# Mutating a nanobody against ribosomal protein uS5

The target is bacterial small ribosomal subunit protein uS5.

Target sequence: MQRQQRGQRDRNRDREQESNEIESVVNIRRVAKTVAGGRRFTFNALMVVGDGDGRVGMGQGRAGEVPDAIRKGSSNAKRNMISVPRNGTTIPQQIVSKYDGAKVLLKPAAPGTGVRAGAAVRAVIEAAGIKDILTKSLGSANHTNIVRATLKGLQQMRALPERNPKGNSASKDEAPKDETLGDQTSDASQEEAQ

Starting nanobody, numbered sequentially along its chain: QVKLQESGGGLVQPGESLTLSCAVSVRLSSVLWHGWYRQAPGKQREMVASITRLGQPLYLDSVKGRFTVSRDNTKNTVKLQMNSLKPEDTAIYYCNALTLEGGKRTFYWGQGTQVTVSS

Structure prediction before any mutation:
């Protein structure tokens, strides 16, 4: 039984809490353990945490009570945050990602599509701040491996290349070395454009 | 301050059904997890069912297939549908919720509602 007192006090401090505002409990499993005197239960909580703005992590926690398992899993997830690429409200490219039997398809989607995902994938997508995506789970239904496959796929995507000034620039960014090009034609290609 | 209020308990015959509801005073989107617990006379409190914010349920083995937990985000309620009730299900049923506000996790309990299945 938990002590139920609303937060403790003072609520304006701990800035760290402000930077990790999204937590999801993806799944909780009850694990029976045989001990002298009968059986006891522990819980395993699979957590996904994120800032809603491109950083997301996962972790598991195990404890005799669900709130403690959640707390431990959240702490573990915060230690394992990664940055994932995005393209506006969606992801930059389609990918199929695999982890240990799980196989997840992630596809970009137009604004307004929403998140089309089962719970495990959705937890990752929403914590990362992706608003529009199509997904499909194609392999094992193990929630942990699905979350890992999703994170792996997101991390493997190329960020959208926004280098730069598609404008003209070629001659601009080579700042020091390239006045030869003032004129572009120079067939110069990328070494210049660039 | 989050408040939880259970309703829907009562006295029924074996084999009948009840639906428990838990009204939650905040938007369910701020609640990470809801649990339904029960405590029979002389026994320890046990978790019967839970549901995550994304809808993933967990059930005690002895109620799987008979009980269903669900969330209604538009009415800010969590429900426990209890079918095929047995005398062994007689207990006080409690709703609880785990919230995250400002990074702080807080756990709230309702007052409980009695369910009695006559033998």
């Amino acid at each position: 039984m938990q002590r139920q007192q609303r937060g403790q006090r003072d609520r304006n401090r701990d800035r760290e809490q402000e930077s990790n505002e999204i937590e999801s409990v993806v799944n909780i499993r009850r694990v029976a353990k045989t001990v002298a005197g009968g059986r006891r239960f522990t819980f395993n909580a699979l957590m996904v945490v994120g800032d809603g703005d491109g950083r997301v992590g996962m972790g598991q926690g195990r404890a005799g009570e669900v709130p403690d398992a959640i707390r431990k899993g959240s702490s573990n997830a915060k230690r394992n945050m990664i940055s994932v690429p995005r393209n506006g409200t969606t992801i930059p490219q389609q990918i199929v990602s695999k982890y240990d039997g799980a196989k997840v398809l992630l596809k970009p989607a137009a604004p307004g599509t929403g998140v089309r995902a089962g719970a495990a994938v959705r937890a990752v997508i929403e914590a990362a701040g992706i608003k529009d995506i199509l997904t499909k789970s194609l392999g094992s239904a193990n929630h942990t491996n699905i979350v890992r496959a999703t994170l792996k796929g997101l991390q493997q995507m190329r960020a959208l290349p926004e280098r730069n000034p598609k404008g003209n620039s070629a001659s601009k960014d080579e700042a020091p070395k390239d006045e030869t090009l003032g004129d572009q034609t120079s067939d110069a290609s990328q070494e210049e454009a660039q | 301050q989050v408040k939880l209020q259970e309703s829907g308990g009562g006295l029924v015959q074996p084999g009948e059904s009840l639906t428990l509801s838990c009204a939650v005073s905040v938007r369910l989107s701020s609640v990470l997890w809801h649990g339904w617990y029960r405590q029979a006379p002389g026994k320890q409190r046990e978790m019967v069912a839970s549901i995550t914010r994304l809808g993933q349920p967990l059930y005690l083995d002895s109620v799987k297939g008979r009980f269903t937990v669900s969330r209604d985000n538009t009415k800010n309620t969590v429900k426990l549908q209890m079918n095929s009730l047995k005398p062994e299900d007689t207990a006080i049923y409690y709703c609880n919720a785990l919230t995250l506000e400002g990074g702080k996790r807080t756990f709230y309990w309702g007052q409980g509602t009695q369910v009695t299945v006559s033998s």

Every structure and outcome here comes from computational prediction, not from an assay.

## Phenylalanine in place of Leu98

Problem: Is this mutation in the binder's CDR3 something I'd regret ordering?

Solution: No, it improves predicted binding. Leu98 rests against the target's helical Pro67 and Ile70, whereas Phe98 spans from Ile70 to Val25 on a strand. The larger ring plausibly fills this hydrophobic space better. Elsewhere, binder Trp33 gains target Val25 and binder Phe107 gains target Ile70, although binder Arg53 loses its hydrogen bond to target Ser24. This design becomes the running best.

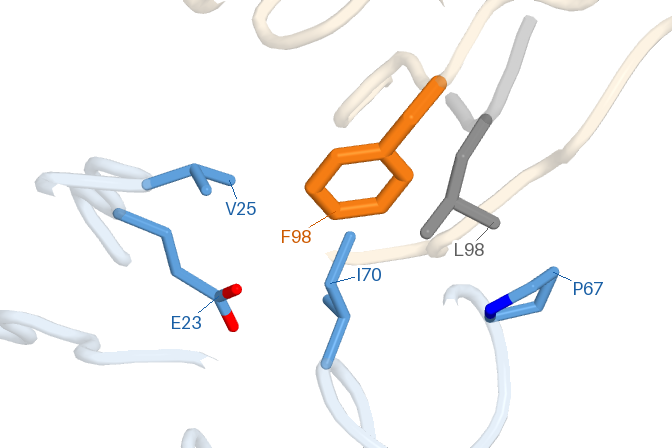
Phenylalanine (orange) in place of Leu98 (gray), with target Val25, Pro67 and Ile70 in blue. Here and below, any dashes link polar atoms that lie close in one sampled model; only those that persist from model to model count as bonds in the text.

## Glycine in place of Ser50, isoleucine of Leu54, tryptophan of Tyr59 and alanine of Gly102

Problem: Would these binder mutations be considered affinity-maturing?

Solution: No, they sharply erode predicted affinity. In CDR2, Leu54 lies against target Ala119 and Arg122, but Ile54 only grazes the surface. The other new residues make no lasting contact. The binder shifts and its Phe98 loses target Val25, so disturbed packing may be responsible, though no single mutation can be blamed.

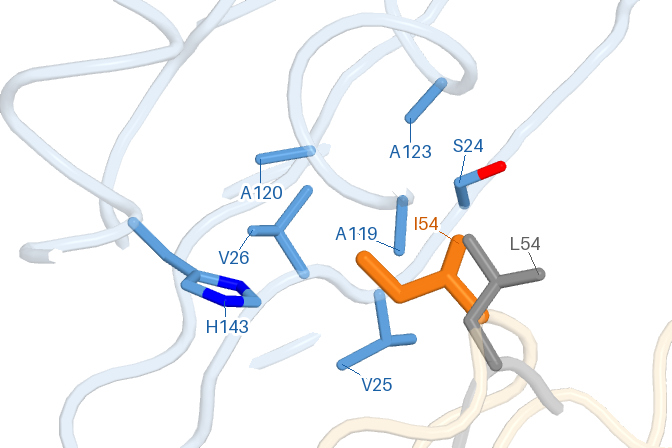
Isoleucine in place of Leu54, with target Ser24, Ala119 and Ala123.

## Tyrosine in place of Leu54 and aspartate of Gly102

Problem: Could you say whether the binder attaches better after these mutations?

Solution: No, it is predicted to attach about as before. Tyr54 keeps leucine's contacts, reaches target Ala123 and hydrogen-bonds to target Ser24 and Glu126. Asp102, in CDR3, loses glycine's faint touch on target Glu18 and Ser19. The added contacts bring no net gain, and neither mutation is kept from this design.

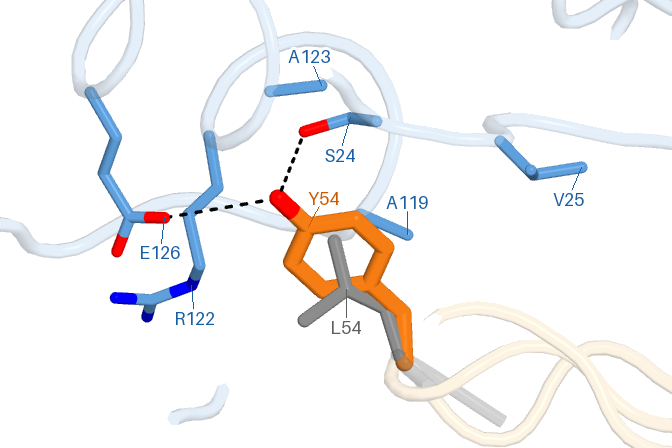
Tyrosine in place of Leu54, with target Ser24, Arg122 and Glu126.

## Glycine in place of Arg53 and tyrosine of Leu54

Problem: What verdict would you give this pair in the binder's CDR2?

Solution: Favourable; predicted binding goes up. Gly53 gives up arginine's salt bridge to target Glu126, while Tyr54 hydrogen-bonds to that glutamate and lies along target Ser24, Ala119, Arg122 and Ala123. Removing arginine may let tyrosine settle more comfortably, but neither mutation is tested alone. Both enter the running best.

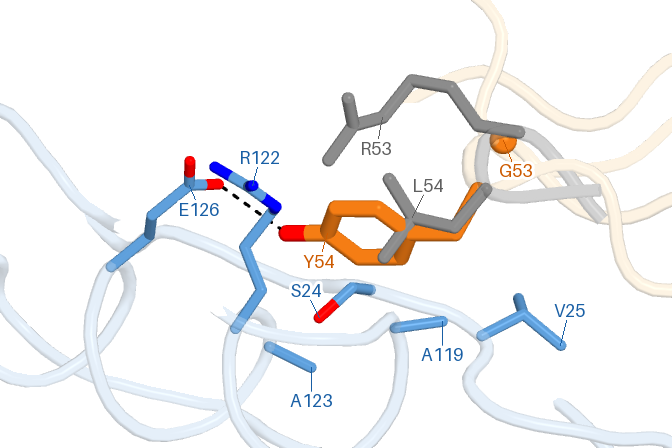
Glycine in place of Arg53 and tyrosine in place of Leu54, with target Ala119, Arg122 and Glu126.

## Phenylalanine in place of Thr52 and glutamine of Tyr59

Problem: Would I regret ordering these binder mutations?

Solution: Probably; predicted binding gets far worse, and the binder can no longer be placed reliably. In the running best, Thr52 sits against target Val25, while Tyr59 has no steady partner. A bulky ring at 52 may crowd the target strand, though that is only an inference.

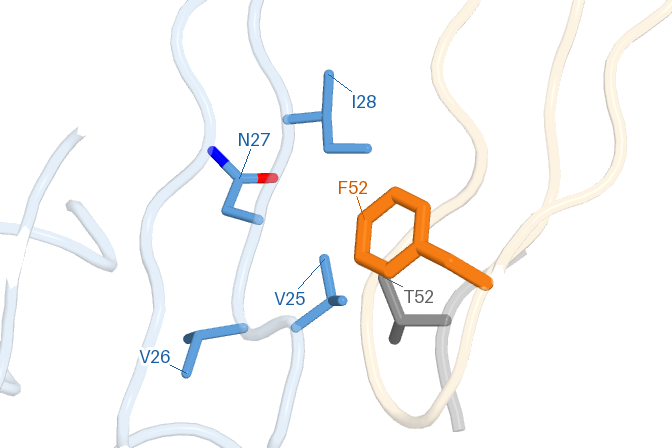
Phenylalanine in place of Thr52, with target Val25, Val26 and Asn27.

## Tyrosine in place of Leu32, phenylalanine of Tyr59, glutamate of Phe98 and lysine of Phe107

Problem: Would this set count as maturing the binder's affinity?

Solution: No, modelled affinity falls steeply, leaving no trustworthy arrangement to inspect. Beforehand, binder Leu32 contacts target Glu23, while Phe98 and Phe107 together cover target Val25, Pro67, Ile70 and Arg71. Burying charges against this largely nonpolar patch is probably costly, although the other mutations may contribute.

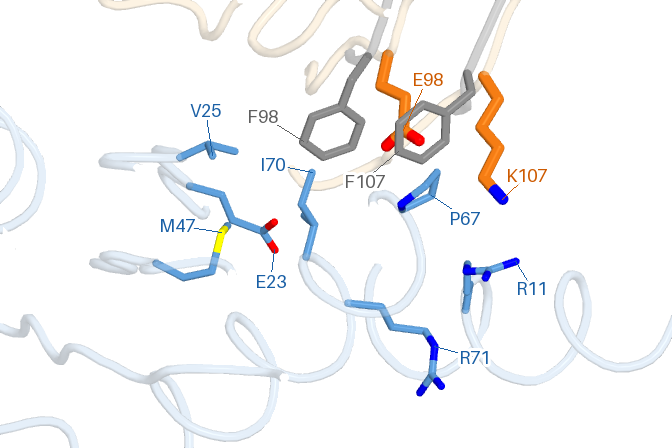
Glutamate in place of Phe98 and lysine in place of Phe107, with target Val25, Pro67 and Ile70.

## Lysine in place of Leu32

Problem: Does the binder attach better after this CDR1 mutation?

Solution: No, computed attachment is about as before. Leu32 leans on target Glu23, whereas Lys32 only brushes Glu23 and Val25, forming no salt bridge despite its charge. Leucine's contact therefore seems dispensable. The running best stays as it is.

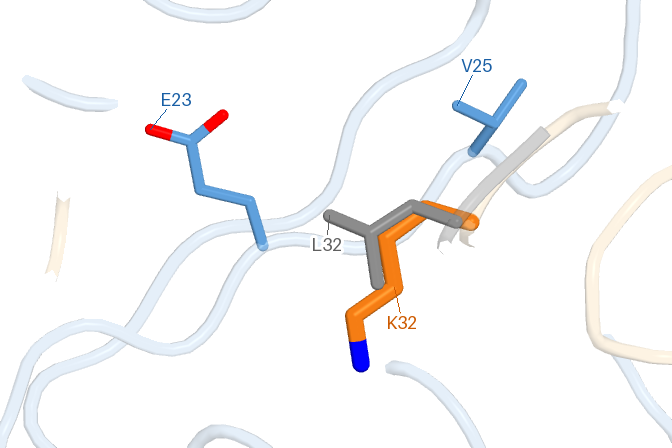
Lysine in place of Leu32, with target Glu23 and Val25.

## Valine in place of His34

Problem: What is your verdict on this mutation in the binder's CDR1?

Solution: Favourable; binding is expected to rise. Neither histidine nor valine makes steady contact with the target, so contacts do not explain the gain. Valine might help support the neighbouring binder Trp33, which does reach the target. Val34 is carried forward.

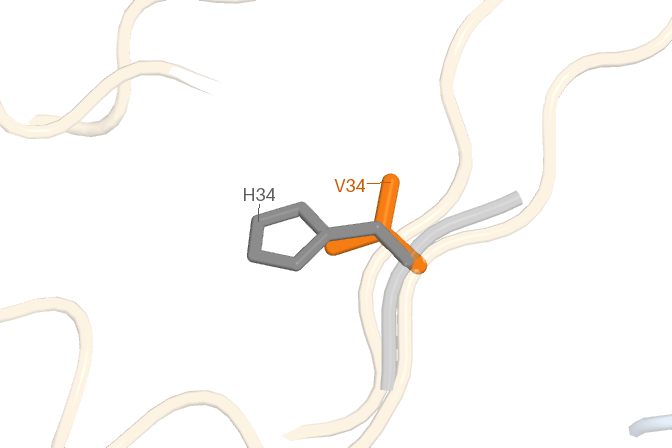
Valine in place of His34, with no target residue near enough to draw.

## Glutamate in place of Tyr54, methionine of Leu100, aspartate of Gly103 and isoleucine of Phe107

Problem: Is this binder design one I'd regret ordering?

Solution: Probably; modelled binding gets much worse. Glu54 loses tyrosine's packing and its hydrogen bond to target Glu126. Asp103 brings negative charge close to target Glu21, and Ile107 loses the ring's contact with target Ile70, while Met100 still meets target Glu23. Repulsion and poorer hydrophobic coverage could both matter.

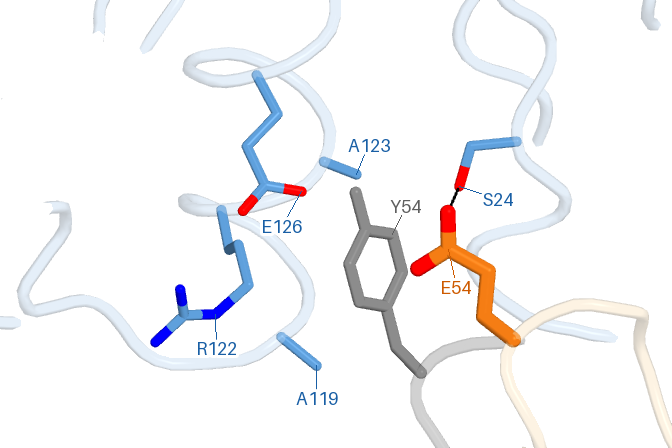
Glutamate in place of Tyr54, with target Ser24, Arg122 and Glu126.

## Serine in place of Thr52

Problem: Would this conservative mutation in the binder's CDR2 be considered affinity-maturing?

Solution: No, it greatly erodes predicted affinity. Both residues contact target Val25, so the contacts alone do not account for the drop. Serine keeps the hydroxyl but lacks threonine's methyl group, suggesting that a small, branched shape fits this strand particularly well. Thr52 stays.

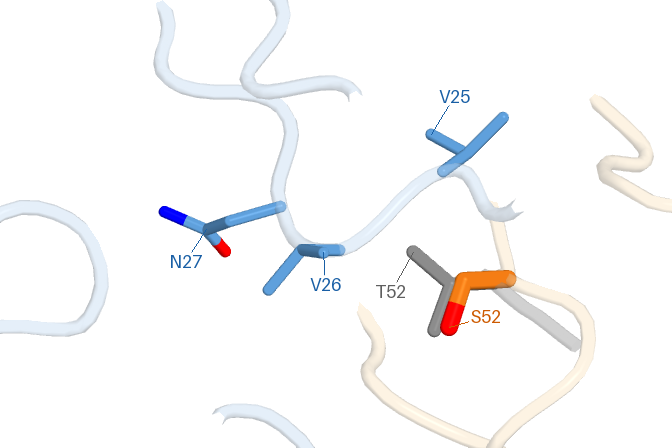
Serine in place of Thr52, with target Val25, Val26 and Asn27.

## Arginine in place of Gly103

Problem: Could you say whether this CDR3 mutation helps the binder attach?

Solution: No, predicted attachment is essentially unchanged. Gly103 skims target Glu18, while Arg103 lies against it and hydrogen-bonds to its backbone. The cost of ordering a long, flexible side chain may cancel that benefit. The running best keeps glycine.

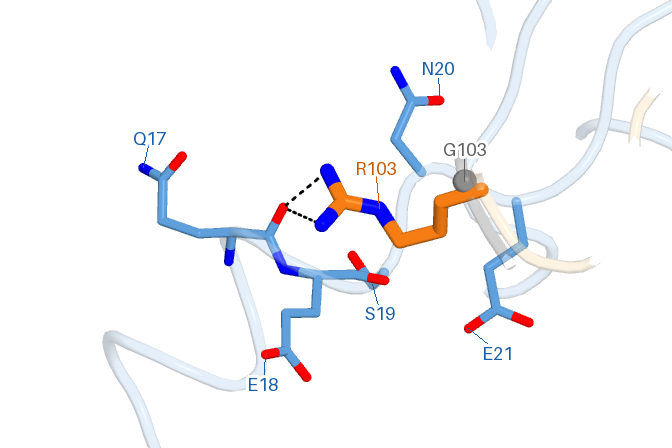
Arginine in place of Gly103, with target Glu18, Ser19 and Glu21.

## Lysine in place of Gly53, arginine of Tyr54, lysine of Leu58 and tyrosine of Phe107

Problem: What verdict would you give these binder mutations?

Solution: Unfavourable; predicted binding drops a long way, and no dependable complex emerges. In the running best, Leu58 nestles against target Ile28, Arg29 and Phe43, and Tyr54 lies beside target Arg122. Positive charges may suit neither the hydrophobic nor the basic neighbours, but their effects cannot be separated from that of Tyr107.

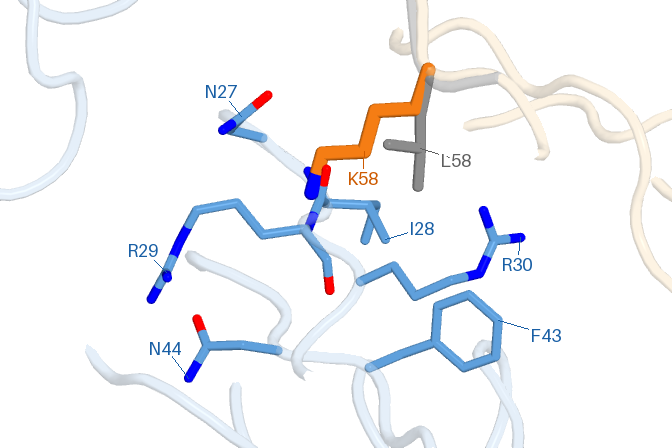
Lysine in place of Leu58, overlaid on the earlier design's pose, with target Ile28, Arg29 and Phe43.

## Aspartate in place of Leu32

Problem: Would I regret ordering this mutation in the binder's CDR1?

Solution: Probably; binding is predicted to get far worse. The binder shifts, and leucine's contact with target Glu23 gives way to glancing touches on Glu23, Ser24 and Val25. Lysine also loosens that contact without penalty, so the likelier difficulty is a short, negatively charged side chain beside an acidic target residue.

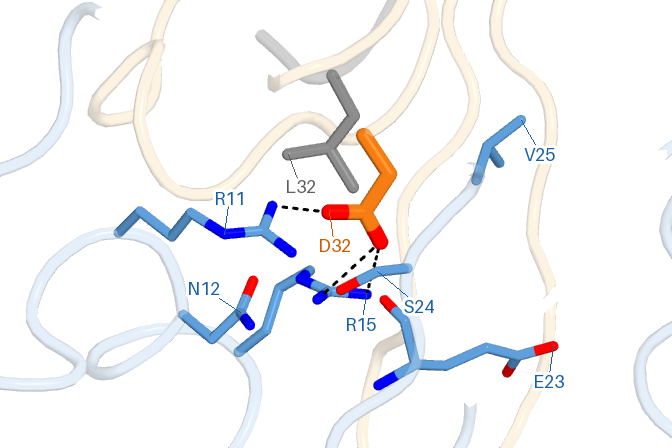
Aspartate in place of Leu32, with target Glu23, Ser24 and Val25.

## Methionine in place of Leu32, phenylalanine of Trp33, proline of Phe98 and aspartate of Phe107

Problem: Would these mutations mature the binder's affinity?

Solution: No, they severely erode computed affinity. In a shifted pose, Met32 reaches target Val25 and Ile70, but Phe33 loses tryptophan's contact with Val25. Pro98 meets target Pro67 instead of Val25 and Ile70, and Asp107 retains only a faint touch on Pro67. Stripping aromatic bulk from this hydrophobic patch is a plausible cause.

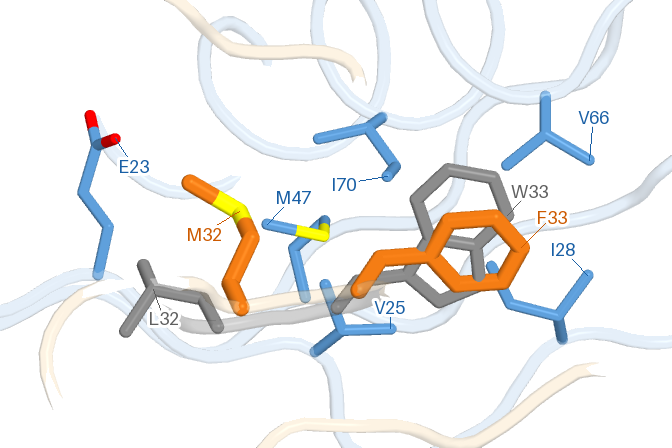
Methionine in place of Leu32 and phenylalanine in place of Trp33, with target Val25, Ile28 and Ile70.

## Tyrosine in place of Gly53, glycine of Tyr54, arginine of Tyr59 and glutamate of Gly103

Problem: After these mutations, does the binder attach better than the running best?

Solution: No, it is expected to attach less well. Moving tyrosine from 54 to 53 forfeits contacts with target Arg122, Ala123 and Glu126, and neither Tyr53 nor Arg59 finds a steady partner. The binder shifts, and Glu103 sits near the like charges of target Glu18 and Glu21. Either lost packing or repulsion could contribute.

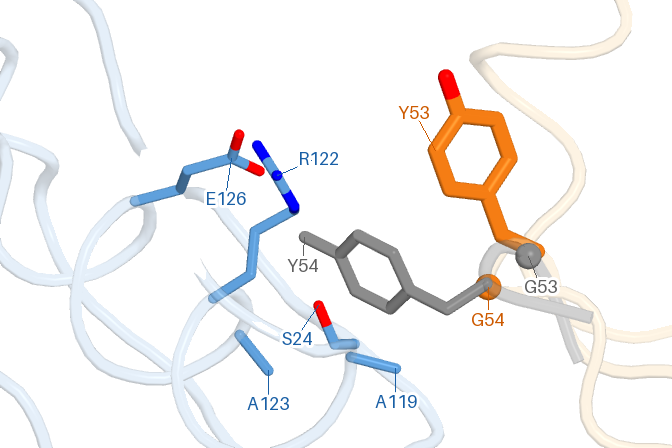
Tyrosine in place of Gly53 and glycine in place of Tyr54, with target Ala119, Arg122 and Glu126.

## Arginine in place of Gly53, aspartate of Asn96, alanine of Phe98 and phenylalanine of Leu100

Problem: How would you judge this binder design?

Solution: Unfavourable; modelled binding goes down. Arg53 restores the salt bridge to target Glu126, and Phe100 spreads from target Glu23 onto Glu21 and Ile22. Asp96, like asparagine, hardly reaches target Pro67. Ala98, however, loses target Val25 and Ile70, and the gap left by the ring may outweigh the gains.

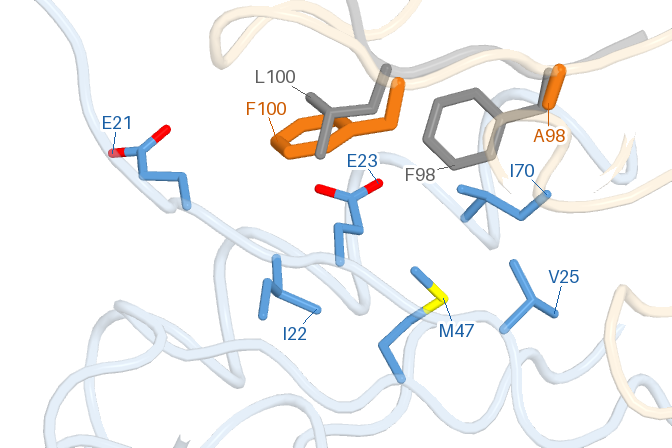
Alanine in place of Phe98 and phenylalanine in place of Leu100, with target Ile22, Val25 and Ile70.

## Lysine in place of Leu32, asparagine of Tyr54, asparagine of Gln56 and glycine of Thr106

Problem: Are these binder mutations something I'd regret ordering?

Solution: No, they improve predicted binding. Asn56 keeps glutamine's hydrogen bond to target His143 and also bonds to the backbone of target Val26. Asn54 retains only target Ala119, while Lys32 and Gly106 touch the target lightly. The binder shifts, bringing its Trp33 onto target Pro67, its Thr52 onto target Asn27 and its Asp61 into a salt bridge with target Arg30. Smaller side chains may permit this new seating, but the credit belongs to the set, which is kept whole.

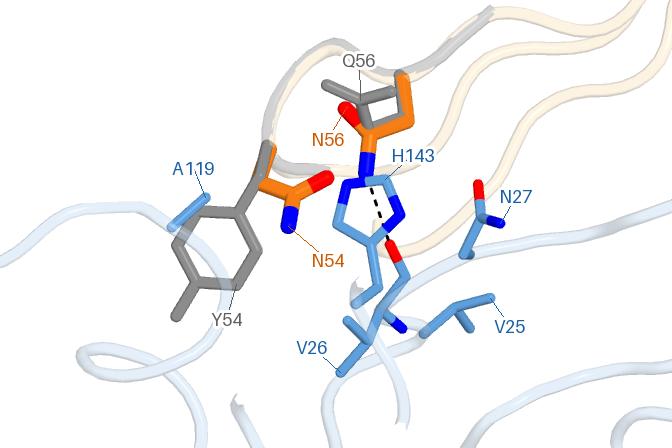
Asparagines in place of Tyr54 and Gln56, with the old binder overlaid on the new pose beside target Val26, Ala119 and His143.

## What the predictions favour against uS5

That last design is the overall best, with far better predicted binding than the start. It carries Lys32, Val34, Gly53, Asn54, Asn56, Phe98 and Gly106.

Final sequence: QVKLQESGGGLVQPGESLTLSCAVSVRLSSVKWVGWYRQAPGKQREMVASITGNGNPLYLDSVKGRFTVSRDNTKNTVKLQMNSLKPEDTAIYYCNAFTLEGGKRGFYWGQGTQVTVSS

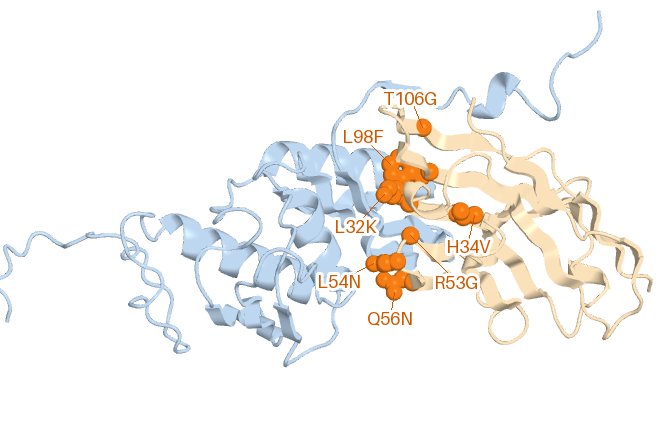
The final complex, with the target pale blue, the binder pale orange and side chains that differ from the start as orange spheres.

The predictions favour aromatic side chains at binder positions 33, 98 and 107, covering the hydrophobic surface formed by target Val25, Ile28, Val66, Pro67 and Ile70. Binder Met47 and Leu58 extend that nonpolar cover to target Phe43. In CDR3, binder Arg105 pairs with target Glu23, though it is never varied.

In the binder's CDR2, they favour threonine at 52, where even serine is costly. Glycine at 53 and asparagines at 54 and 56 do well in combination, with Asn56 hydrogen-bonding to the target. Valine at 34 helps without steady target contact.

They disfavour aspartate at binder position 32. Designs with several mutations also suggest avoiding small or charged replacements for Phe98 and Phe107, bulk at 52, lysine at 58, and acidic residues at 103, near the target's Glu18 and Glu21.